The target, a CSS-motif domain-containing protein from Enterobacteriaceae (possibly a single domain of it): MLVRSESLLVQTESVKTAAKSHVNIGDSPCTNENILHLRVVVWPYPLIKDVGYIIKGELACSALWGSLRPTLSLEHFDKKWPSREGVWLFGIKLMDDISVNGYISEGIMVTLSPFVFRRFETDMYSKNFSAVVGNSKHDRHYSI

The starting minibinder, 64 residues long: SRSAYEIKQSMTDDQRAELASEGLDVLRNSNRNDDDEVERRLDEAVEAFSERHGIDLPPDLFRR

A model of the two together, with the target as the first chain:
């Protein structure tokens, strides 16, 4: 078995693809079966904390949270970095005590492990953020 | 009391991949319209994995 120490971008894209391929176009994605599938497919990826489905611009369900009533707004965040097929949002305030960083593409939200951010905080001299996320050659700062 | 994420971080890459592969096998081979059967078989897979690797995973790991 290959070691699963692949880059954040590769892990993010892998879990997004698995989540997207399971859901038929036009169906409501937040069935019990689909949530169980999310819980299984997120498991191989140590840099990924959660994966979920976006409905009408809000997080509607995820592997970590199950079905969300009400859905969670994604409009309050610290920083945004567009990419070719999606957007990275940093410091998303999901609830009063819960902030996450994530990637949103094609109706899927991938939430990053806090472990990723501890590594960036520890490596104050690292300029590898663009290489880690594969987004831009411009240096970007992110909030934790 | 440990979150699924914390448990996930304590496993090796090979253990995580094996557990996920077995969970996917359950999902492929179960009646997708019978949530109770799917959940029971996922719990059984986690239990078997825990016994096989000598680790203490809650059986309802994939339902948390």
């Amino acid at each position: 078995m290959l070691v699963r120490s692949e880059s954040l971008l590769v892990q993010t894209e892998s879990v997004k693809t698995a989540a997207k391929s399971h859901v038929n176009i036009g169906d409501s994605p937040c069935t019990n079966e689909n949530i169980l599938h999310l819980r299984v497919v997120v498991w191989p990826y140590p840099l990924i904390k959660d994966v979920g489905y976006i409905i009408k611009g809000e997080l509607a369900c995820s592997a970590l949270w199950g079905s969300l009533r009400p859905t969670l707004s994604l409009e309050h965040f610290d920083k945004k970095w567009p990419s070719r097929e999606g957007v990275w949002l940093f410091g998303i305030k999901l609830m009063d005590d819960i902030s996450v960083n994530g990637y949103i593409s094609e109706g899927i939200m991938v939430t990053l492990s806090p472990f990723v951010f501890r590594r960036f905080e520890t490596d104050m001299y690292s300029k590898n953020f663009s290489a880690v996320v594969g987004n831009s050659k411009h240096d970007r700062h992110y909030s934790i | 009391s440990r979150s699924a994420y914390e448990i996930k971080q304590s496993m090796t890459d090979d253990q995580r991949a094996e557990l996920a592969s077995e969970g996917l096998d359950v999902l492929r081979n179960s009646n997708r319209n019978d949530d109770d059967e799917v959940e029971r078989r996922l719990d059984e897979a986690v239990e078997a994995f825990s016994e096989r690797h000598g680790i203490d995973l809650p059986p309802d790991l994939f339902r948390r």

The site centred on a target helix bearing Leu36, His37, Arg39, Val40 and Trp43, and on the loop after it. The binder's first helix lay beside that loop, its second reached from the target's N-terminus to His37, and its third met Leu36. Its tail rested against target Arg39 and Trp43.

All structures and effects on binding described here were computed predictions, not measurements. Each design was made from and compared with the best one so far, called the reference. Mutations always refer to the binder.

## Design 1: positions 5, 10 and 35

Together, p.Tyr5His, p.Ser10Glu and p.Asp35Thr were expected to improve binding greatly. In the binder's first helix, Tyr5 had contacted target Lys49, Ser113 and Pro114. The smaller histidine ring gave up Pro114 but kept Lys49 and the hydrogen bond to Ser113. Binder position 10 had no stable contact before or after, position 35 still only grazed target Asn32, and binder Lys8 lost its packing against target Tyr45.

These contacts did not explain the gain, and no single mutation could be credited. All three entered the new reference.

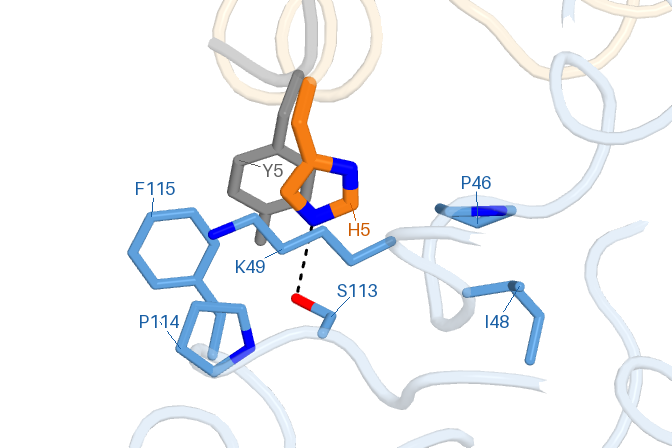
Mutation p.Tyr5His near target Lys49, Ser113 and Pro114, with the old side chain gray, the new one orange and target residues blue. These views use one predicted model apiece and draw its polar contacts as dashes; the description keeps to bonds found in a majority of the models.

## Design 2: position 17

Variant p.Ala17Arg was annotated as affinity-preserving in the prediction. The alanine, in the second helix, had no lasting contact, and the much longer arginine only brushed target Glu6 and Pro44. Binder Arg63 also gained a backbone hydrogen bond to target Arg39. These additions apparently counted for little, and the reference stayed.

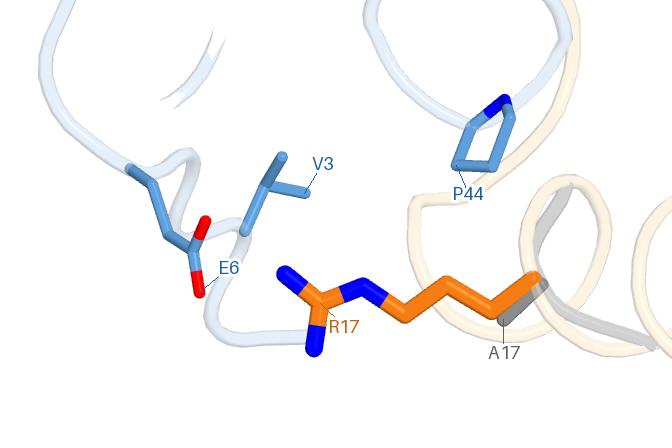
Mutation p.Ala17Arg with target Val3, Glu6 and Pro44.

## Design 3: positions 13, 20 and 39

Predicted binding with p.Asp13Asn, p.Ala20Ile and p.Glu39Gln worsened sharply. Binder Ala20 had sat against target Pro44, while Asp13 had lightly touched target Arg4 and Ser5, and Glu39 target Leu36. The variant could not be placed reliably, so its new contacts were unknown. A branched isoleucine may have crowded the proline, although the loss of two negative charges could also have mattered.

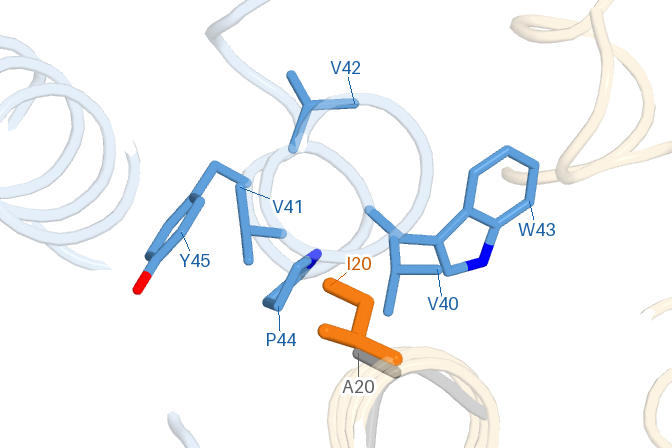
Mutation p.Ala20Ile laid onto the reference pose, near target Val40, Trp43 and Pro44.

## Design 4: positions 20, 61 and 63

The variant with p.Ala20Glu, p.Leu61Pro and p.Arg63Phe was predicted to bind far less avidly than the reference. No dependable pose emerged. Binder Ala20 and Leu61 had packed against target Pro44 and Trp43 respectively, and Arg63 had skimmed target Leu36 and Arg39. A charge beside the target's proline or a stiffer binder tail could each have been costly, but their effects could not be separated.

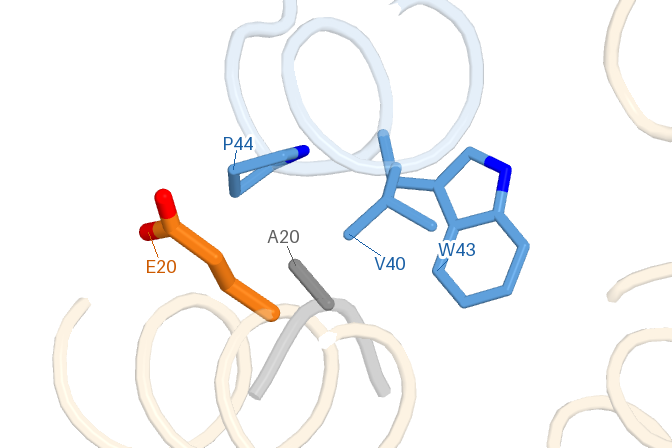
Mutation p.Ala20Glu beside target Val40, Trp43 and Pro44.

## Design 5: position 8

Applied to this binder, p.Lys8Trp was predicted to be highly detrimental to binding. From the first helix, the lysine had lain against target Trp43 and hydrogen-bonded to the backbone of target Val42, Tyr45 and Ile48. Lysine suits such a niche because its slender chain ends in an amino group that can serve several carbonyl oxygens at once. A bulky indole probably could not do the same, and the variant's placement was uncertain.

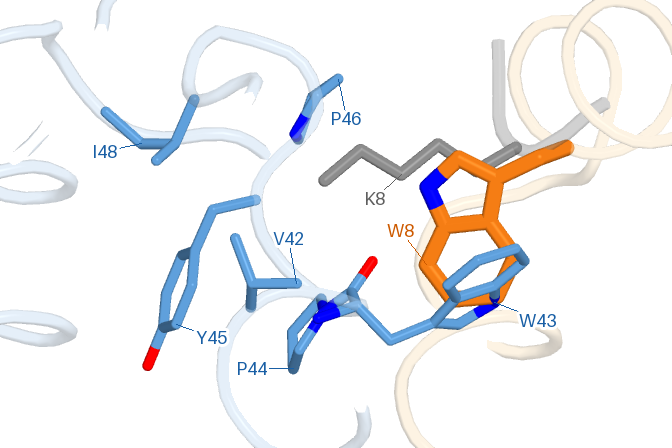
Mutation p.Lys8Trp superimposed on the reference pose, with target Val42, Trp43, Tyr45 and Ile48.

## Design 6: position 8 again

Mutation p.Lys8Ile was expected to weaken binding severely, and it too left the pose unresolved. Isoleucine is much smaller than tryptophan, so bulk alone was an unlikely explanation for both results. Both replacements lacked the amino group, which suggested that hydrogen bonding to the target backbone was the main contribution of binder Lys8.

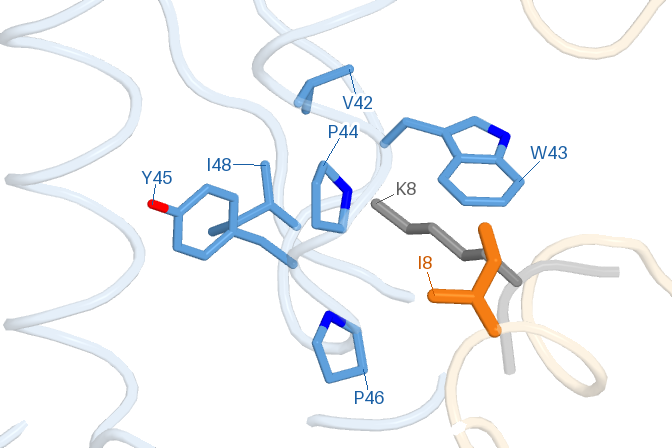
Mutation p.Lys8Ile among target Val42, Trp43, Tyr45 and Ile48.

## Design 7: position 14

Variant p.Asp14Gln was computed to be affinity-preserving. Near the start of the second helix, the aspartate had made no consistent contact, and glutamine only just reached target Met1, Leu2 and Val3. Exchanging a charge for a neutral amide seemed tolerable at this edge of the interface, but the mutation was not kept.

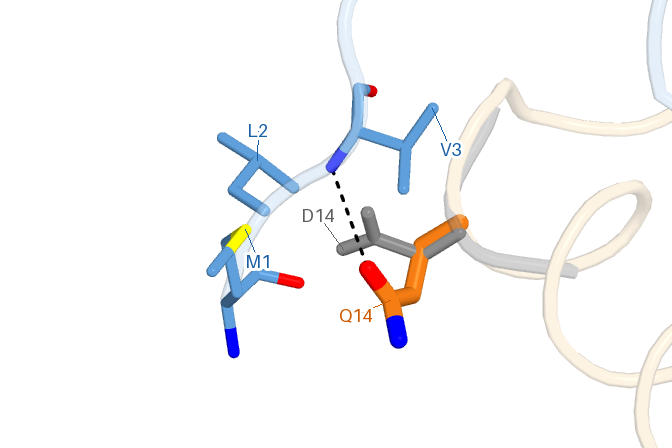
Mutation p.Asp14Gln near target Met1, Leu2 and Val3.

## Design 8: position 27

Modelled binding with p.Leu27Val worsened. From the second helix, leucine had spanned target Leu36, His37 and Val40, whereas valine reached only His37. Binder Val38 and Glu39 picked up packing against target Leu36, apparently without making up the difference. Both side chains are hydrophobic, so the likely problem was valine's shorter reach.

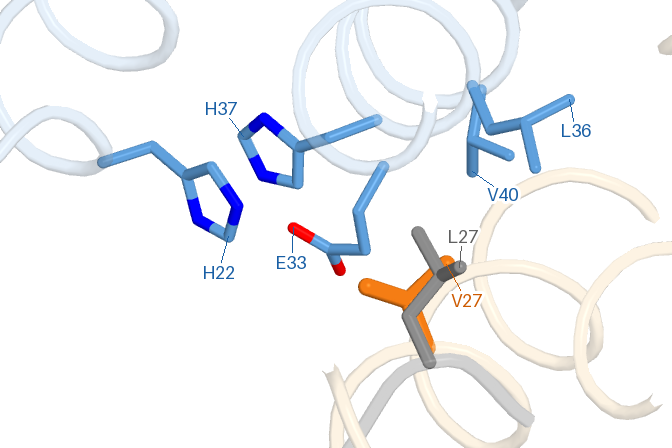
Mutation p.Leu27Val facing target Leu36, His37 and Val40.

## Design 9: position 32

The p.Arg32Tyr variant was predicted to bind much less avidly than the reference. The arginine, in the loop between the second and third helices, had rested against target Glu33. Tyrosine removed a positive charge beside that acidic residue, a plausible cause of the loss, although no trustworthy pose was available to confirm it.

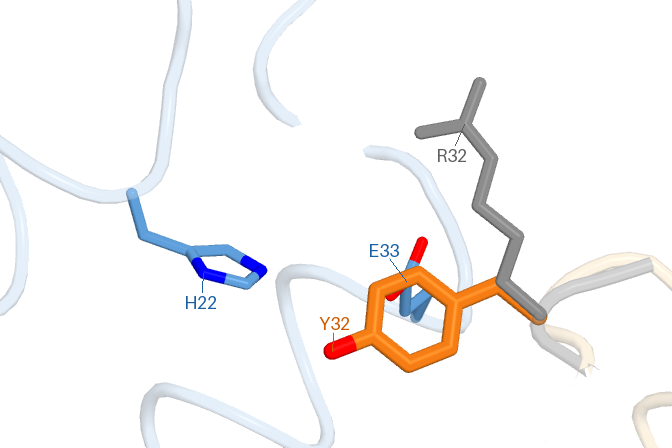
Mutation p.Arg32Tyr laid onto the reference pose, with target His22 and Glu33.

## Design 10: positions 27, 61 and 62

Applied together, p.Leu27Val, p.Leu61Phe and p.Phe62Val were predicted to be strongly detrimental to binding. In the binder's tail, Leu61 had touched target Trp43, and Phe62 had covered target Arg39, Val40 and Trp43. The variant had no well-defined placement. Since p.Leu27Val alone had cost less, rearranging the tail's hydrophobic bulk probably added to the damage.

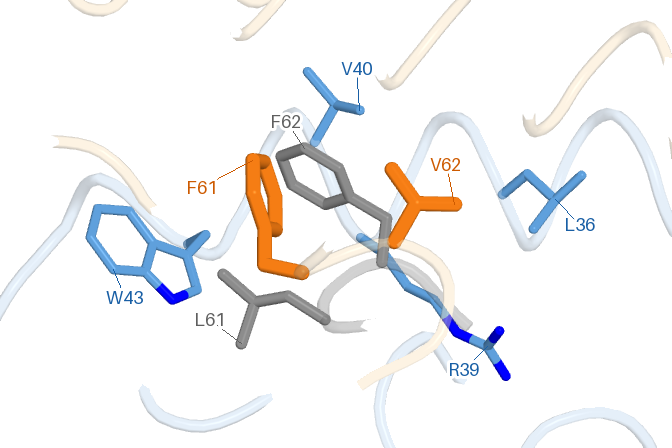
Mutations p.Phe62Val and p.Leu61Phe with target Leu36, Arg39, Val40 and Trp43.

## Design 11: position 19

Mutation p.Leu19Phe was expected to improve binding. This second-helix position packed against target Trp43 before and after, and a flat aromatic ring may have matched the indole better than leucine did. Other contacts adjusted: binder Leu57 reached target Trp43, binder Phe62 left Trp43 and gained target Leu36, and binder Glu6 met target Phe115. The variant became the reference.

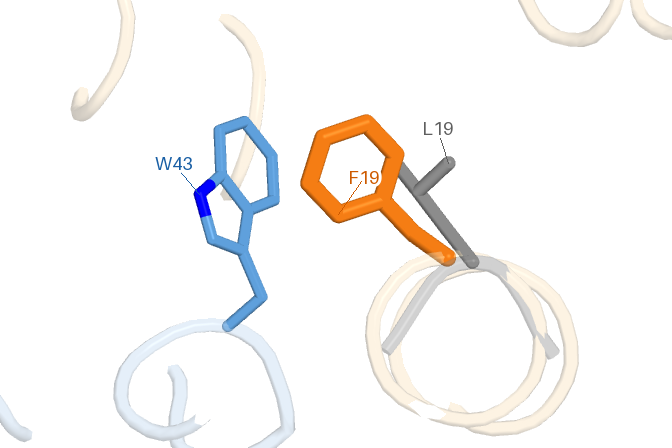
Mutation p.Leu19Phe beside target Trp43.

## Design 12: position 20

Variant p.Ala20Arg was annotated as strongly affinity-lowering in the prediction. Alanine's methyl group had fitted against target Pro44, and with arginine no reliable complex was found. This design isolated a position previously changed only in combination. Isoleucine, glutamate and arginine differ in chemistry but are all larger than alanine, so lack of room was an explanation consistent with each.

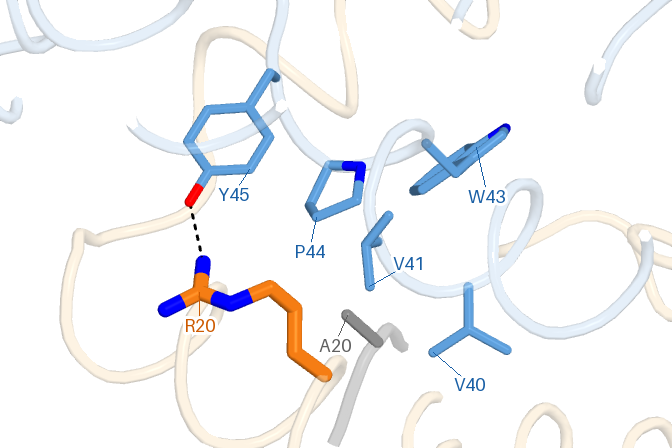
Mutation p.Ala20Arg near target Val40, Trp43, Pro44 and Tyr45.

## Design 13: position 38

Predicted binding with p.Val38Ile improved. In the third helix, valine had grazed target Leu36, and isoleucine lightly touched both Leu36 and Glu33. Binder Phe62 regained target Trp43, while binder Glu6, Gln9 and Leu27 lost packing against target Phe115, Pro46 and Leu36 respectively.

The extra carbon may have filled space at the rim, but these mixed changes gave no clear explanation. The mutation was carried into the new reference.

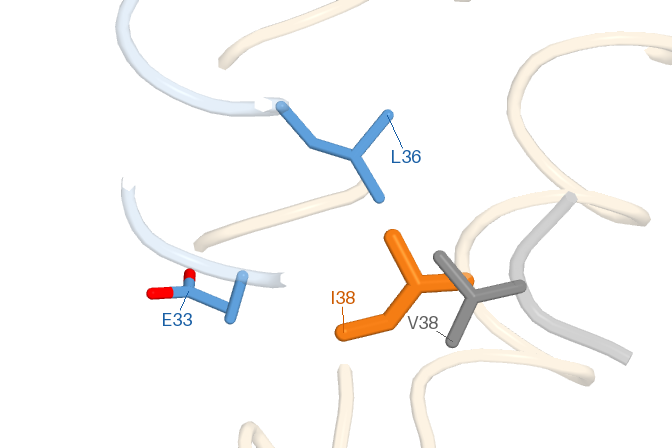
Mutation p.Val38Ile with target Glu33 and Leu36.

## Design 14: position 61

The p.Leu61Gln variant was expected to bind far less avidly than the reference. Leucine had supplied part of the tail's nonpolar cover for target Trp43. Glutamine is similar in size, but its amide prefers water or hydrogen-bond partners. The pose became uncertain, and the result suggested that hydrophobic character mattered here.

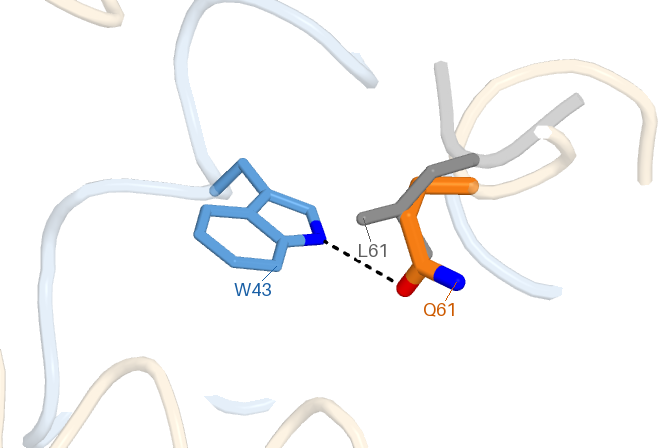
Mutation p.Leu61Gln next to target Trp43.

## Design 15: positions 9, 35 and 63

In combination, p.Gln9Phe, p.Thr35Pro and p.Arg63Asp were predicted to be very detrimental to binding. Binder Gln9 had hydrogen-bonded to the backbone of target Pro46 and touched target Phe115. Phenylalanine, which has no side-chain donor, merely leaned on Pro46. Binder position 35 lost target Asn32, and position 63 lost its backbone hydrogen bond to target Arg39.

The binder also shifted, separating its Leu27, Glu39 and Phe62 from target Val40, Leu36 and Trp43 respectively. The loss could not be assigned to any one mutation.

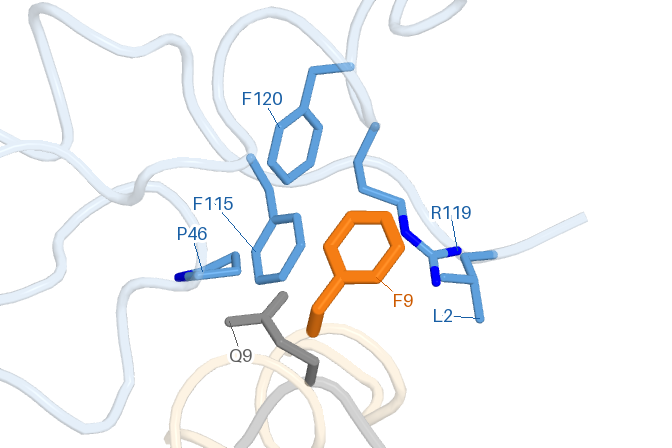
Mutation p.Gln9Phe near target Pro46 and Phe115.

## Design 16: positions 14, 19 and 23

Mutations p.Asp14Pro, p.Phe19Ile and p.Gly23Arg, all in the second helix, were expected to weaken binding greatly. In this reference, binder Asp14 had formed a salt bridge with target Arg4, and proline lost that contact. Binder Ile19 still met target Trp43. Where Gly23 had just grazed target Val40, arginine contacted target Trp43 and hydrogen-bonded to the backbone of target Ile48.

Those new contacts belonged to a different pose, so they were not simple additions. Arginine may have been too large for the original fit, though it was not tested alone.

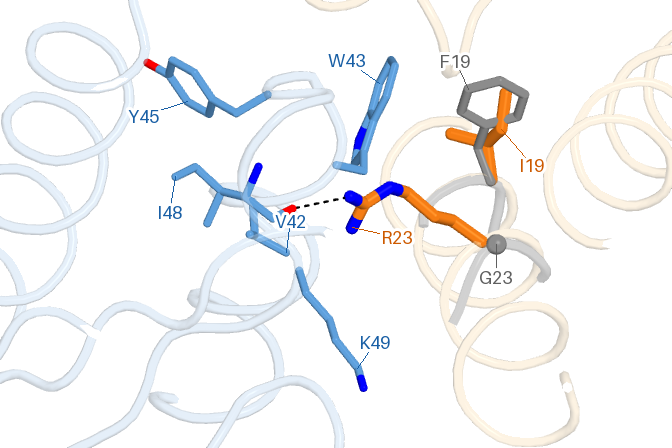
Mutations p.Gly23Arg and p.Phe19Ile near target Trp43 and Ile48, with the old binder laid onto the new pose.

## Design 17: position 13

Variant p.Asp13Ala was computed to be strongly affinity-lowering. At the start of the second helix, aspartate had lain against target Arg4 and hydrogen-bonded to target Ser5. Alanine offers neither a negative charge nor a side-chain acceptor, and the variant could not be positioned with confidence. The carboxylate had probably helped to hold the target's N-terminal segment.

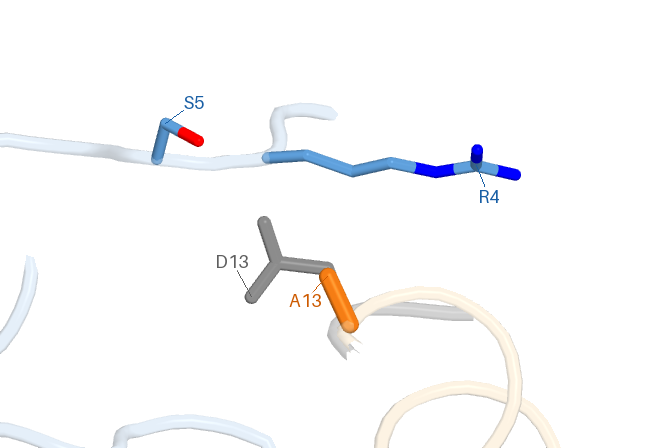
Mutation p.Asp13Ala superimposed on the reference pose, with target Arg4 and Ser5.

## Design 18: position 63

Modelled binding with p.Arg63Pro worsened greatly. This tail position kept its backbone hydrogen bond to target Arg39, and binder Gln9, Leu27 and Phe62 even gained packing against target Pro46, Leu36 and Arg39 respectively. Binder Asp13, however, lost its hydrogen bond to target Ser5. The local contacts did not account for so large a drop, although proline may have restricted the tail unfavorably.

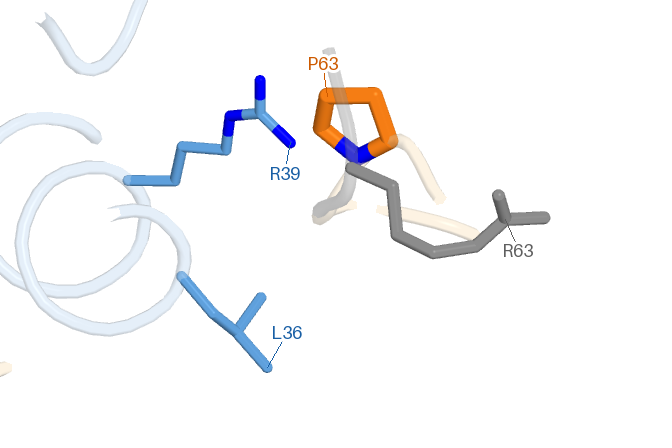
Mutation p.Arg63Pro beside target Leu36 and Arg39.

## The resulting binder

Design 13 was the best overall and was predicted to bind far better than the start, with a confidently modelled interface. It carried p.Tyr5His, p.Ser10Glu, p.Leu19Phe, p.Asp35Thr and p.Val38Ile.

Its sequence: SRSAHEIKQEMTDDQRAEFASEGLDVLRNSNRNDTDEIERRLDEAVEAFSERHGIDLPPDLFRR

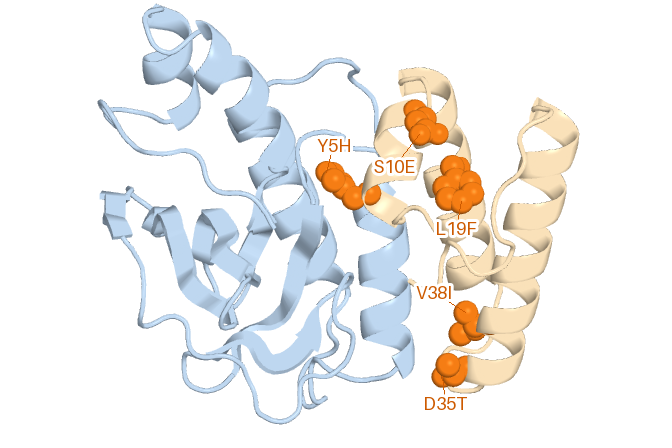
The whole final complex, with the target pale blue, the binder pale orange and side chains that differ from the start as orange spheres.

## What the predictions favored

The predictions favored a binder that surrounded target Trp43 with nonpolar surface. Phenylalanine was preferred to leucine at binder position 19, and leucine to glutamine at 61, with binder Ile7, Met11, Arg16 and Phe62 adding to the enclosure. Next to it, binder Lys8 supplied an amino group to the target backbone, and a small alanine at position 20 suited target Pro44. Along the target helix, isoleucine at binder position 38 and leucine at 27 each did better than the shorter valine.

At the edges, the favored side chains were polar and complementary: binder Asp13 for target Arg4 and Ser5, and binder Arg32 for target Glu33 and Asn34. Binder His5 and Gln9 offered hydrogen bonds to target Ser113 and the Pro46 backbone, though neither position was tested alone.

The changes to avoid in the binder were replacing Lys8, enlarging Ala20, shortening Leu27, making Leu61 polar, removing the charged side chains at 13 or 32, and putting proline at 63. Glancing contacts added from positions 14 and 17 brought no predicted benefit.